# Nanobody design against an eL8-family domain from Clostridia

## Starting design

The target is a ribosomal protein eL8/eL30/eS12/Gadd45 domain-containing protein from Clostridia, possibly one domain of a longer chain. The binder is a 115-residue nanobody. Both chains are numbered sequentially, so binder positions do not follow antibody numbering schemes. Each verdict on binding is a prediction resting on the modelled interface; neither structures nor outcomes were measured.

Target sequence: MNNKDKVLSMLGFAQKAGKLVSGESAVKAVYKKGQIYLLILADDFGENRKKFWSHIAAEDNIPVIVVSSKKELGVAVGLSPRALLGITDKQMAIAIEKYMQ

Starting nanobody: QVQLVESGGGLVQAGGSLRLSCAASGFTFSITNMYWYRQAPGKEREWVAAIIANAGIIEYADSVKGRFTISRDNAKNTVYLQMNSLKPEDTAVYYCYVRVGGEYWGQGTQVTVSA

Predicted complex (target, then binder):
């Protein structure tokens, strides 16, 4: 299983465990509360949107993974296409990040 | 074992330039986001620049945009920070940083910019 498939699998688990929020509005709201520990951006998210989220996450020392597509991310979490996901559990974020080794 | 080793720091006059290097090992360099941070005396560590590997995205803190350039050489597993038009405010220890299932910081390299 390649790194992309491992990340997608873990996103499905995070969703089932209630440790993930999806969509730009929900992520923004939870981000403002300091409850985002990892951001997942779809590769086909708009370039300006990817730069925006990458910039603010870097400022706040929040890790970013750019992976897959909106369609595949949606399928992984059992929803319609998603450009942006936020992991709301620190240990889950660490586990997902390890697949980038 | 993740390892990050910074080099290239030193003393330079305001308006001068320095090029920092960070040699990396112990992880898959070409697909890993690489970051530069700095910490000035008495201040919190702050972000300077980032390469987001899989998206080809490069971002800078507003205070350095237009003056600093981050780049990398995948063949040498090395990330660089070219610092031009240096100001006394850029005086800090500069750190290379990566997240690969944990946070890893280099030991840092001192940059001192004299007026």
């Amino acid at each position: 299983m390649n790194n992309k498939d491992k990340v997608l699998s873990m996103l499905g688990f995070a969703q089932k465990a209630g440790k993930l929020v999806s969509g730009e509005s929900a992520v923004k709201a939870v981000y403002k509360k300091g409850q985002i520990y990892l951001l997942i951006l779809a590769d086909d998210f708009g370039e300006n949107r990817k730069k925006f989220w990458s910039h603010i996450a870097a400022e706040d020392n929040i890790p970013v993974i750019v992976v897959s597509s909106k369609k595949e991310l949606g399928v992984a979490v059992g929803l319609s296409p998603r450009a942006l996901l936020g992991i709301t559990d620190k240990q889950m974020a660490i586990a997902i990040e390890k697949y980038m080794q | 074992q993740v390892q990050l080793v910074e080099s290239g720091g030193g003393l330079v006059q305001a308006g001068g330039s320095l090029r920092l290097s960070c040699a990396a090992s112990g992880f898959t360099f070409s697909i890993t986001n690489m970051y530069w941070y700095r910490q000035a005396p008495g201040k919190e560590r702050e972000w300077v620049a980032a390469i987001i590997a899989n998206a080809g995205i490069i971002e800078y803190a507003d205070s350095v945009k237009g003056r600093f350039t981050i780049s990398r050489d995948n063949a040498k597993n090395t990330v660089y920070l070219q610092m031009n038009s240096l100001k006394p405010e850029d005086t800090a220890v500069y750190y290379c940083y990566v997240r690969v299932g944990g946070e890893y910081w280099g030991q840092g390299t001192q940059v001192t910019v004299s007026a």

The starting design sat across target helix residues Lys50 to Glu59, the Asn61 to Pro63 loop, the strand at Val64 and Val66, and the C-terminal helix. In CDR1, Asn33 hydrogen-bonded to the backbone of target Val64, and Tyr35 packed on target Ala58. Framework Tyr37 hydrogen-bonded to target Asn61 and the backbone of Ala58, while Trp47 covered target His55, Ala58 and Glu59. CDR2 lay along target Lys50, Lys51 and His55, with Ala55 against Val66. CDR3 reached target Asn61, Pro63, Glu97 and Gln101.

Each round below compares its substitutions with the baseline, the best design up to that point.

## 1. I57Q and V100A

In CDR2, Ile57 packed on target Lys50 and Lys51. In CDR3, Val100 packed on target Gln101 and made a backbone hydrogen bond to it. This round made the first residue polar and shortened the second.

The pair was predicted to be strongly deleterious, so the baseline stayed. The model gave no reliable placement from which to read new contacts. Both substitutions removed nonpolar surface, a plausible but unseparated cause.

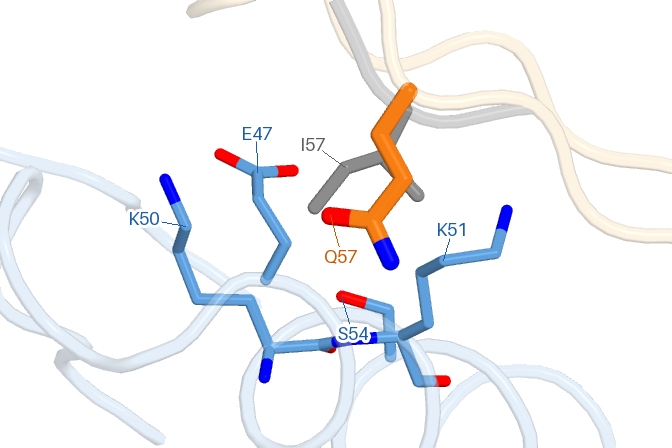
Close-up of I57Q laid onto the earlier design's pose, with the old side chain in gray, the new one in orange and target Glu47, Lys50, Lys51 and Ser54 in blue. Here and below, any dashes link polar atoms that lie close in one sampled model; the text counts only contacts that most of the models share.

## 2. A55H and Y97H

Ala55 in CDR2 packed on target Val66, and Tyr97 in CDR3 hydrogen-bonded to target Asn61. Both became histidine.

This variant ranked far lower by prediction, and the baseline was kept. Its interface could not be modelled with confidence. Histidine is larger and more polar than alanine, which may have suited the contact with Val66 poorly, though Y97H could equally be responsible.

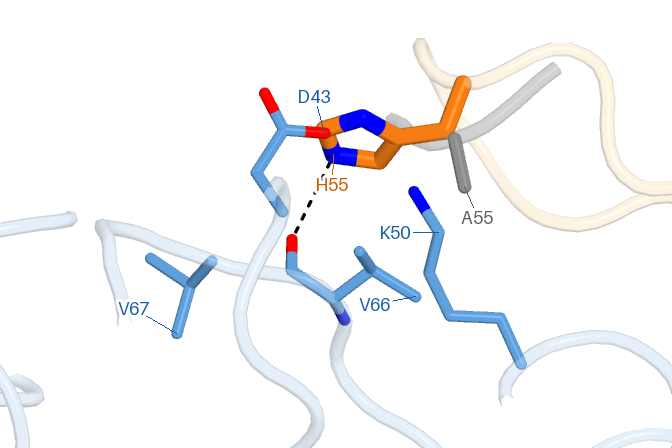
Close-up of A55H, with target Asp43, Lys50, Val66 and Val67.

## 3. F29V and I57L

Phe29 in CDR1 had no steady contact with the target. Ile57 again lay on target Lys50 and Lys51, and here it became its isomer leucine.

A large predicted loss followed, leaving the baseline unchanged. No trustworthy pose emerged, and the earlier contacts do not explain so large a drop from two nonpolar-for-nonpolar changes.

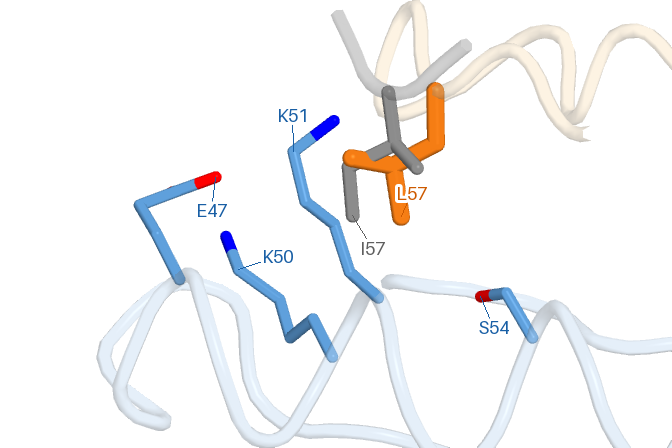
Close-up of I57L, with target Glu47, Lys50, Lys51 and Ser54.

## 4. Y35V and I57W

Tyr35 in CDR1 packed on target Ala58, while Ile57 packed on target Lys50 and Lys51. One position lost its aromatic ring and the other gained a large one.

The predicted effect was strongly negative, and the baseline held. The variant's contacts could not be assigned reliably. Valine offers less surface than tyrosine for covering Ala58, which may have contributed, but the bulk of Trp57 is just as open to suspicion.

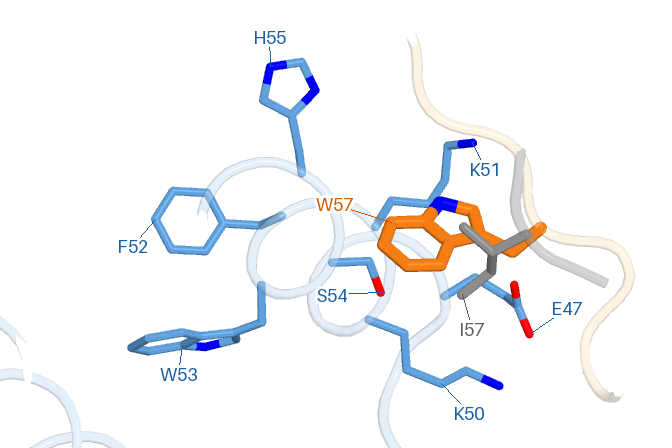
Close-up of I57W laid onto the earlier design's pose, with target Glu47, Lys50, Lys51, Phe52, Trp53, Ser54 and His55.

## 5. R99I and E103W

Arg99 in CDR3 packed on target Pro63 and formed a salt bridge with target Glu97. Nearby, Glu103 hydrogen-bonded to target Asn61. Both charged residues became nonpolar.

By prediction the variant ranked far below the baseline, which therefore stood. Its binding pose was unreliable. Isoleucine cannot pair with the charge on Glu97, a likely part of the loss, although E103W was changed alongside it.

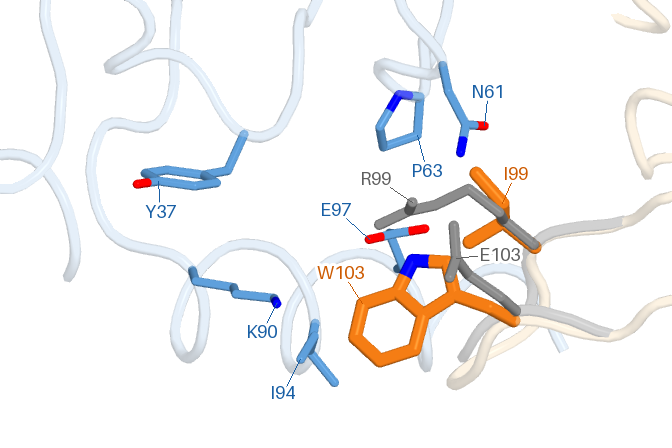
Close-up of R99I and E103W laid onto the earlier design's pose, with target Tyr37, Asn61, Pro63, Lys90, Ile94 and Glu97.

## 6. N54Q and E59L

Both positions lie in CDR2. Asn54 only brushed target Asp43, Val66 and Met100. Glu59 packed on target Lys51 and His55, with a salt bridge to the lysine and a hydrogen bond to the histidine.

The predicted gain was large, and this design became the new baseline. Gln54 kept the same loose contacts. Leu59 gave up both polar bonds but packed on target Lys51, Ser54 and His55, and binder Ile52 now packed on Ser54. Nonpolar packing may have outweighed the lost charge pair, though N54Q was not tested separately.

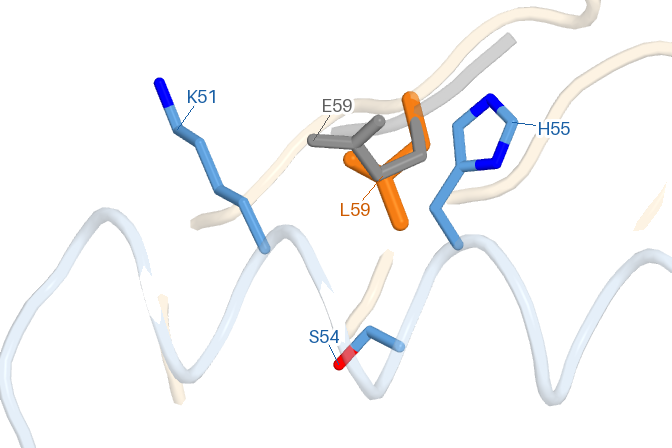
Close-up of E59L, with target Lys51, Ser54 and His55.

## 7. I31T and Y35R

In CDR1, Ile31 lay loosely near target Met100 and Gln101, and Tyr35 packed on target Ala58. The substitutions brought in a small polar residue and a positive charge.

The result was predicted to be strongly deleterious; the baseline was retained. The binder was modelled in a different pose, where Arg35 hydrogen-bonded to the backbone of target Tyr31 and Lys32, packed on Gly34 and formed a salt bridge with Asp60. Thr31 lay loosely near target Glu59. The arginine's charge may have favored this other arrangement.

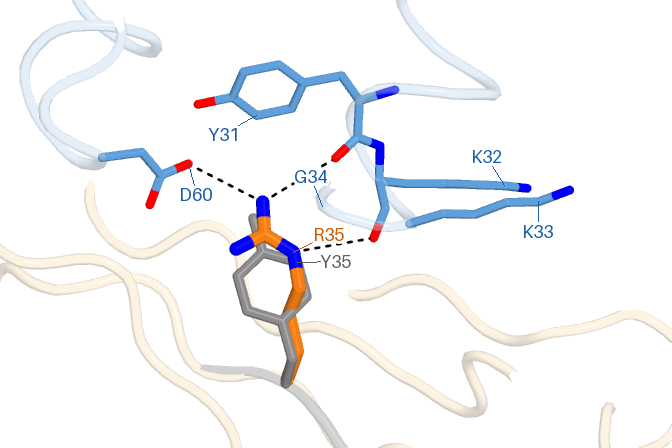
Close-up of Y35R, with the old binder laid onto the new pose and target Tyr31, Lys32, Lys33, Gly34 and Asp60 shown.

## 8. Y35K and I52L

Tyr35 still packed on target Ala58 in the baseline, and Ile52 in CDR2 packed on target Ser54. They became lysine and leucine.

Another large predicted loss left the baseline in place. The modelled interface was too uncertain to interpret. Lysine lacks the aromatic surface that tyrosine laid on Ala58, a reasonable partial explanation that cannot be separated from I52L.

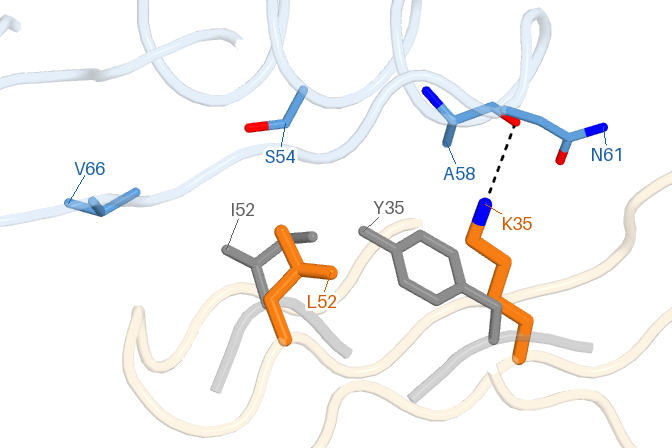
Close-up of Y35K and I52L, with target Ser54, Ala58, Asn61 and Val66.

## 9. I52V and I57G

Both isoleucines are in CDR2: Ile52 on target Ser54, Ile57 on target Lys50 and Lys51. Each was shortened, the second to no side chain at all.

The variant was predicted to rank far lower, so it was not carried forward. No dependable contacts were available. Glycine cannot supply the side-chain packing that Ile57 gave, and that probably mattered, with I52V a possible contributor.

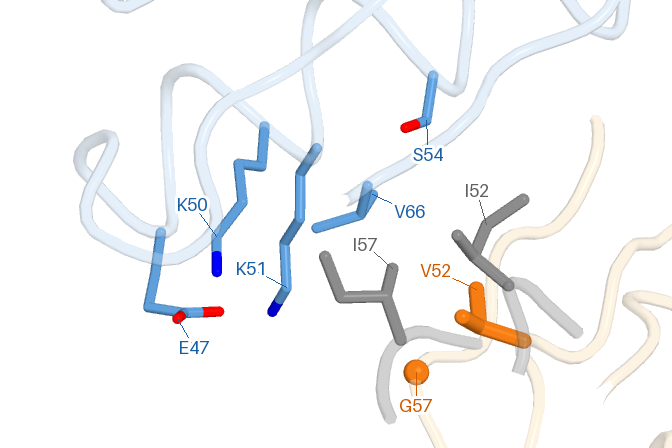
Close-up of I57G and I52V laid onto the earlier design's pose, with target Glu47, Lys50, Lys51, Ser54 and Val66.

## 10. N33L and R99Q

Asn33 hydrogen-bonded to the backbone of target Val64. Arg99 packed on target Pro63 and paired with the charge of target Glu97.

The predicted effect was negative, plainly but less severely than in the earlier losing rounds, and the baseline remained. The pose shifted. Leu33 packed on target Ala58 and Val64, and Gln99 kept only Pro63. Binder Val2 and Thr28 gained contacts at target Gln101, Asn3 and Met100, but Tyr37 lost its bond to the Ala58 backbone, Ile52 left Ser54 and Ile57 left Lys51. Losing polar and charged partners at both substituted positions may explain the drop.

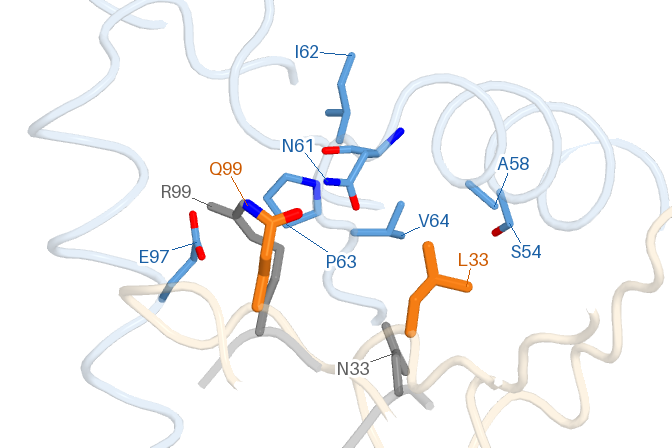
Close-up of R99Q and N33L, with target Ser54, Ala58, Asn61, Ile62, Pro63, Val64 and Glu97.

## 11. T28A and L59W

Thr28 in CDR1 only grazed target Gln101. Leu59, introduced in round 6, packed on target Lys51, Ser54 and His55.

Prediction put this variant far below the baseline, which stayed as it was. Its placement was not credible enough to list contacts. Tryptophan is much bulkier than leucine and may not have fitted the same space; T28A remains a second possible cause.

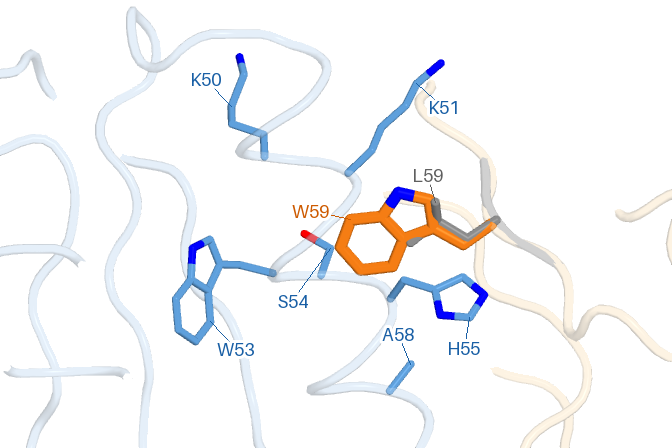
Close-up of L59W laid onto the earlier design's pose, with target Lys50, Lys51, Trp53, Ser54, His55 and Ala58.

## 12. I52T and G101D

Ile52 packed on target Ser54, and Gly101 in CDR3 lay loosely by target Lys98 and Gln101. The first became more polar, the second acquired a negative charge.

The change was predicted to be strongly deleterious and the baseline did not move. The new interface could not be resolved. Threonine has less nonpolar surface than isoleucine, which may have weakened CDR2 packing, but G101D confounds that reading.

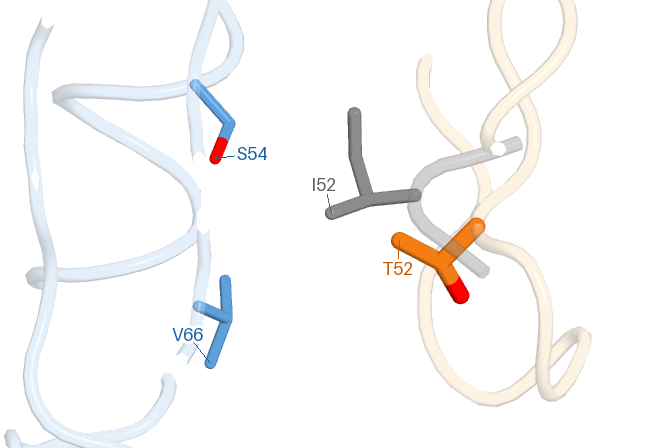
Close-up of I52T laid onto the earlier design's pose, with target Ser54 and Val66.

## 13. I57M and Y97W

Ile57 packed on target Lys50 and Lys51. Tyr97 packed on target Asn61 and hydrogen-bonded to it.

This pair was predicted to be beneficial, and it became the new baseline. Met57 held the same two lysines, while Trp97 kept the packing on Asn61 without the hydrogen bond. Binder Ile31 gained target Gln101, Arg99 gained packing on Glu97, and Ile52 moved from Ser54 to Val64; Glu103 lost its bond to Asn61. Tryptophan's larger aromatic surface may have helped, but the share due to I57M is unknown.

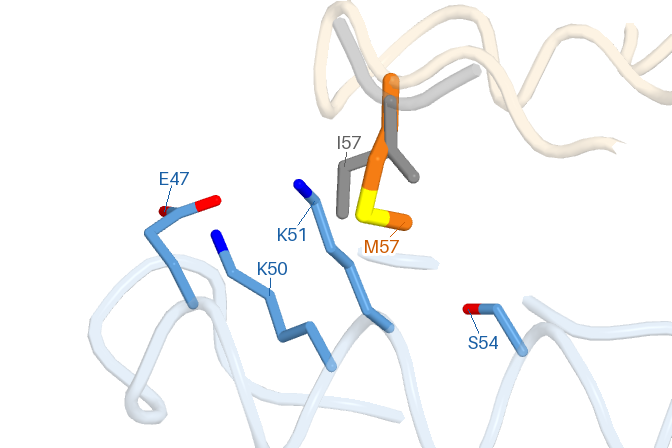
Close-up of I57M, with target Glu47, Lys50, Lys51 and Ser54.

## 14. G101L and G102A

These neighboring CDR3 glycines sat by the C-terminal helix. Gly101 lay loosely near target Ile94, Glu97 and Lys98, and Gly102 made a backbone hydrogen bond to Glu97.

Despite some new contacts, the predicted loss was large and the baseline survived. Leu101 packed on target Lys98, Tyr60 gained a backbone hydrogen bond to target His55, and Arg99 bonded to the backbone of target Tyr37. Ala102 had no steady contact. The added side chains may have crowded this close approach, costing the Glu97 bond.

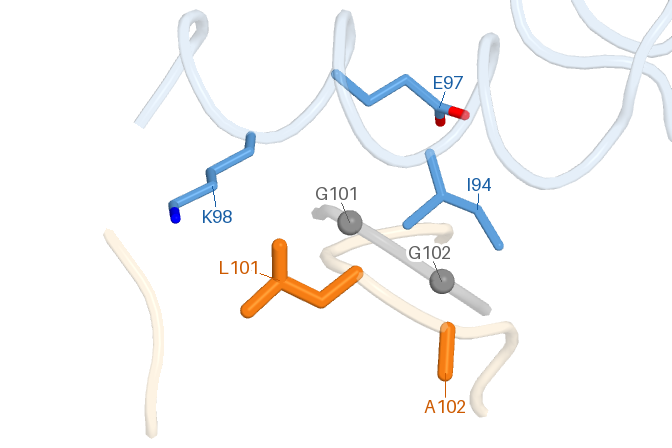
Close-up of G101L and G102A, with target Ile94, Glu97 and Lys98.

## 15. R99Y and E103H

Arg99 packed on target Pro63 and Glu97 and held a salt bridge with the latter. Glu103 merely approached target Asn61.

The variant was predicted to rank higher and replaced the baseline. Tyr99 packed on target Pro63, Ile94 and Glu97 and hydrogen-bonded to the backbone of Ile94. His103 stayed loosely near Asn61 and Pro63. Thr28 and Thr32 both gained hydrogen bonds to target Gln101, Ile52 regained Ser54, and Ile31 lost Gln101. Aromatic packing at position 99 may have compensated for the lost charge pair, with E103H an untested partner.

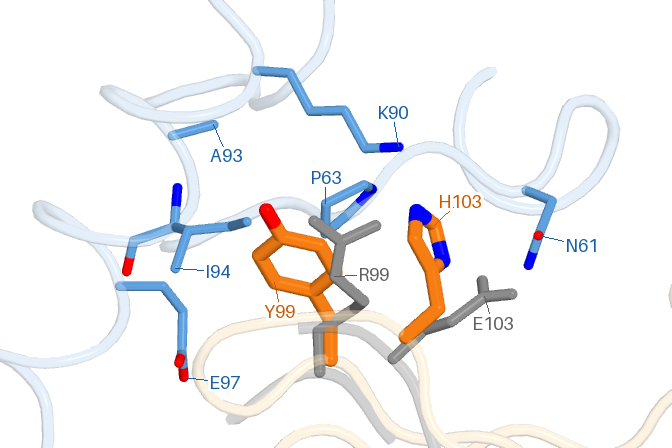
Close-up of R99Y and E103H, with target Asn61, Pro63, Lys90, Ala93, Ile94 and Glu97.

## 16. A55W and W97Q

Ala55 packed on target Val66, while Trp97 packed on target Asn61 and Pro63. The large aromatic residue was in effect moved from CDR3 to CDR2.

The prediction was strongly negative, and the baseline was kept. Trp55 packed on target Lys50 and Val66, and His103 gained hydrogen bonds to Asn61. However, Gln97 barely reached Asn61, Ile52 lost Ser54 and Val64, and Tyr99 lost its bond to the Ile94 backbone. The bulk of Trp55 may have disturbed the fit, though the loss of Trp97 is an equal candidate.

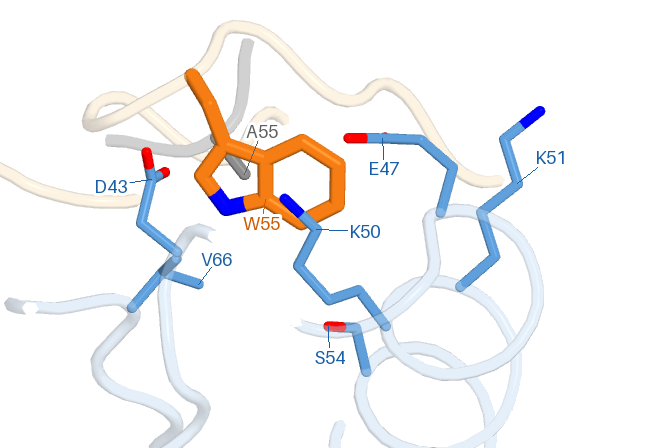
Close-up of A55W, with target Asp43, Glu47, Lys50, Lys51, Ser54 and Val66.

## 17. L59N and W97Y

Leu59 packed on target Lys51 and Ser54, and Trp97 on target Asn61 and Pro63. One became polar; the other returned to the tyrosine of the starting design.

A large predicted loss ruled the variant out, and the baseline stood. No contacts could be assigned securely. Asparagine provides less nonpolar surface than leucine, a possible cause, but the return to Tyr97 was not isolated.

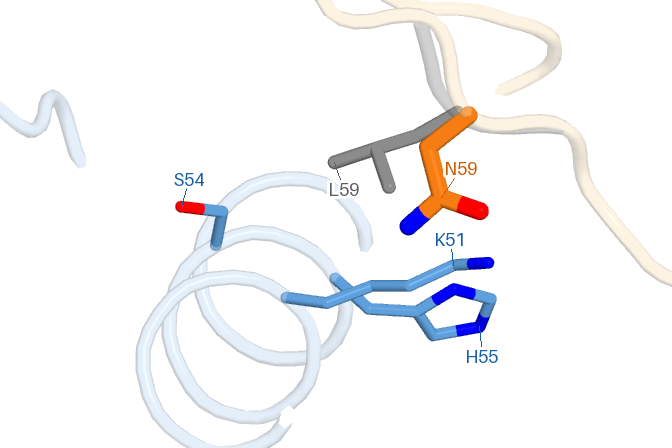
Close-up of L59N laid onto the earlier design's pose, with target Lys51, Ser54 and His55.

## 18. L59K and Y99Q

Leu59 held the same place over target Lys51 and Ser54. Tyr99 packed on target Pro63, Ile94 and Glu97 and hydrogen-bonded to the Ile94 backbone.

This variant was predicted to rank far lower and was not adopted. The model offered no firm pose. Lys59 would bring a positive charge close to target Lys51, a plausible source of repulsion, while Y99Q also removed an aromatic ring.

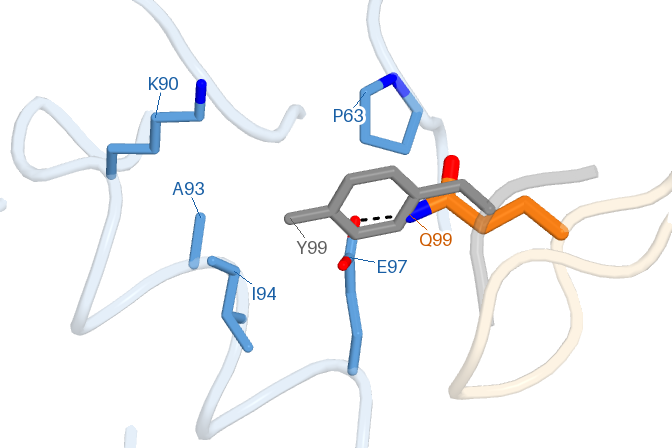
Close-up of Y99Q, with target Pro63, Lys90, Ala93, Ile94 and Glu97.

## Final design

The best design overall was the one from round 15. It carries N54Q, I57M, E59L, Y97W, R99Y and E103H, is predicted to rank far above the starting design, and has a confidently modelled interface.

Final nanobody: QVQLVESGGGLVQAGGSLRLSCAASGFTFSITNMYWYRQAPGKEREWVAAIIAQAGMILYADSVKGRFTISRDNAKNTVYLQMNSLKPEDTAVYYCWVYVGGHYWGQGTQVTVSA

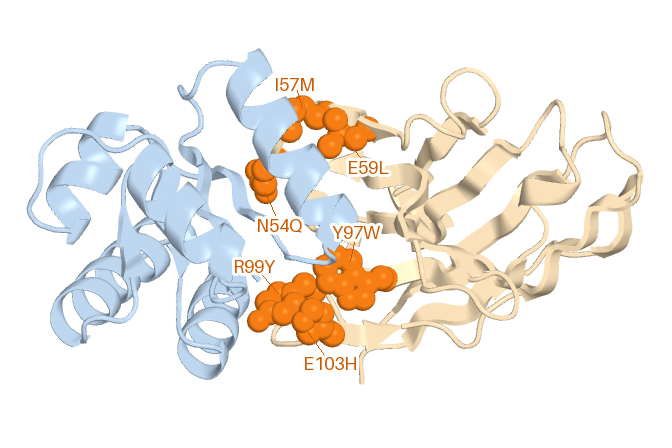
The whole final complex, with the target in pale blue, the binder in pale orange and the side chains that differ from the start as orange spheres.

## What this target wants from a binder

The predictions favor a mostly nonpolar CDR2 over target Lys50, Lys51 and Ser54. Position 59 is the clearest case: leucine came in with a large predicted gain, while tryptophan, asparagine and lysine each appeared in variants that ranked far lower. Position 57 favors isoleucine or methionine; glutamine, leucine, tryptophan and glycine all appeared in losing pairs. Isoleucine at 52 and small alanine at 55, against target Val66, are the safer choices.

In CDR3, the predictions favor aromatic residues at 97, over target Asn61 and Pro63, and at 99, over Pro63 and Ile94. Arginine at 99 also served by pairing with Glu97, whereas isoleucine and glutamine there accompanied losses. Gly101 and Gly102 are best left without side chains near the C-terminal helix.

In CDR1, Tyr35 over target Ala58 is worth keeping, since valine, arginine and lysine all came with large predicted losses. Asn33, bonded to the Val64 backbone, also merits caution. Because every round changed two positions together, these are leanings to test one substitution at a time.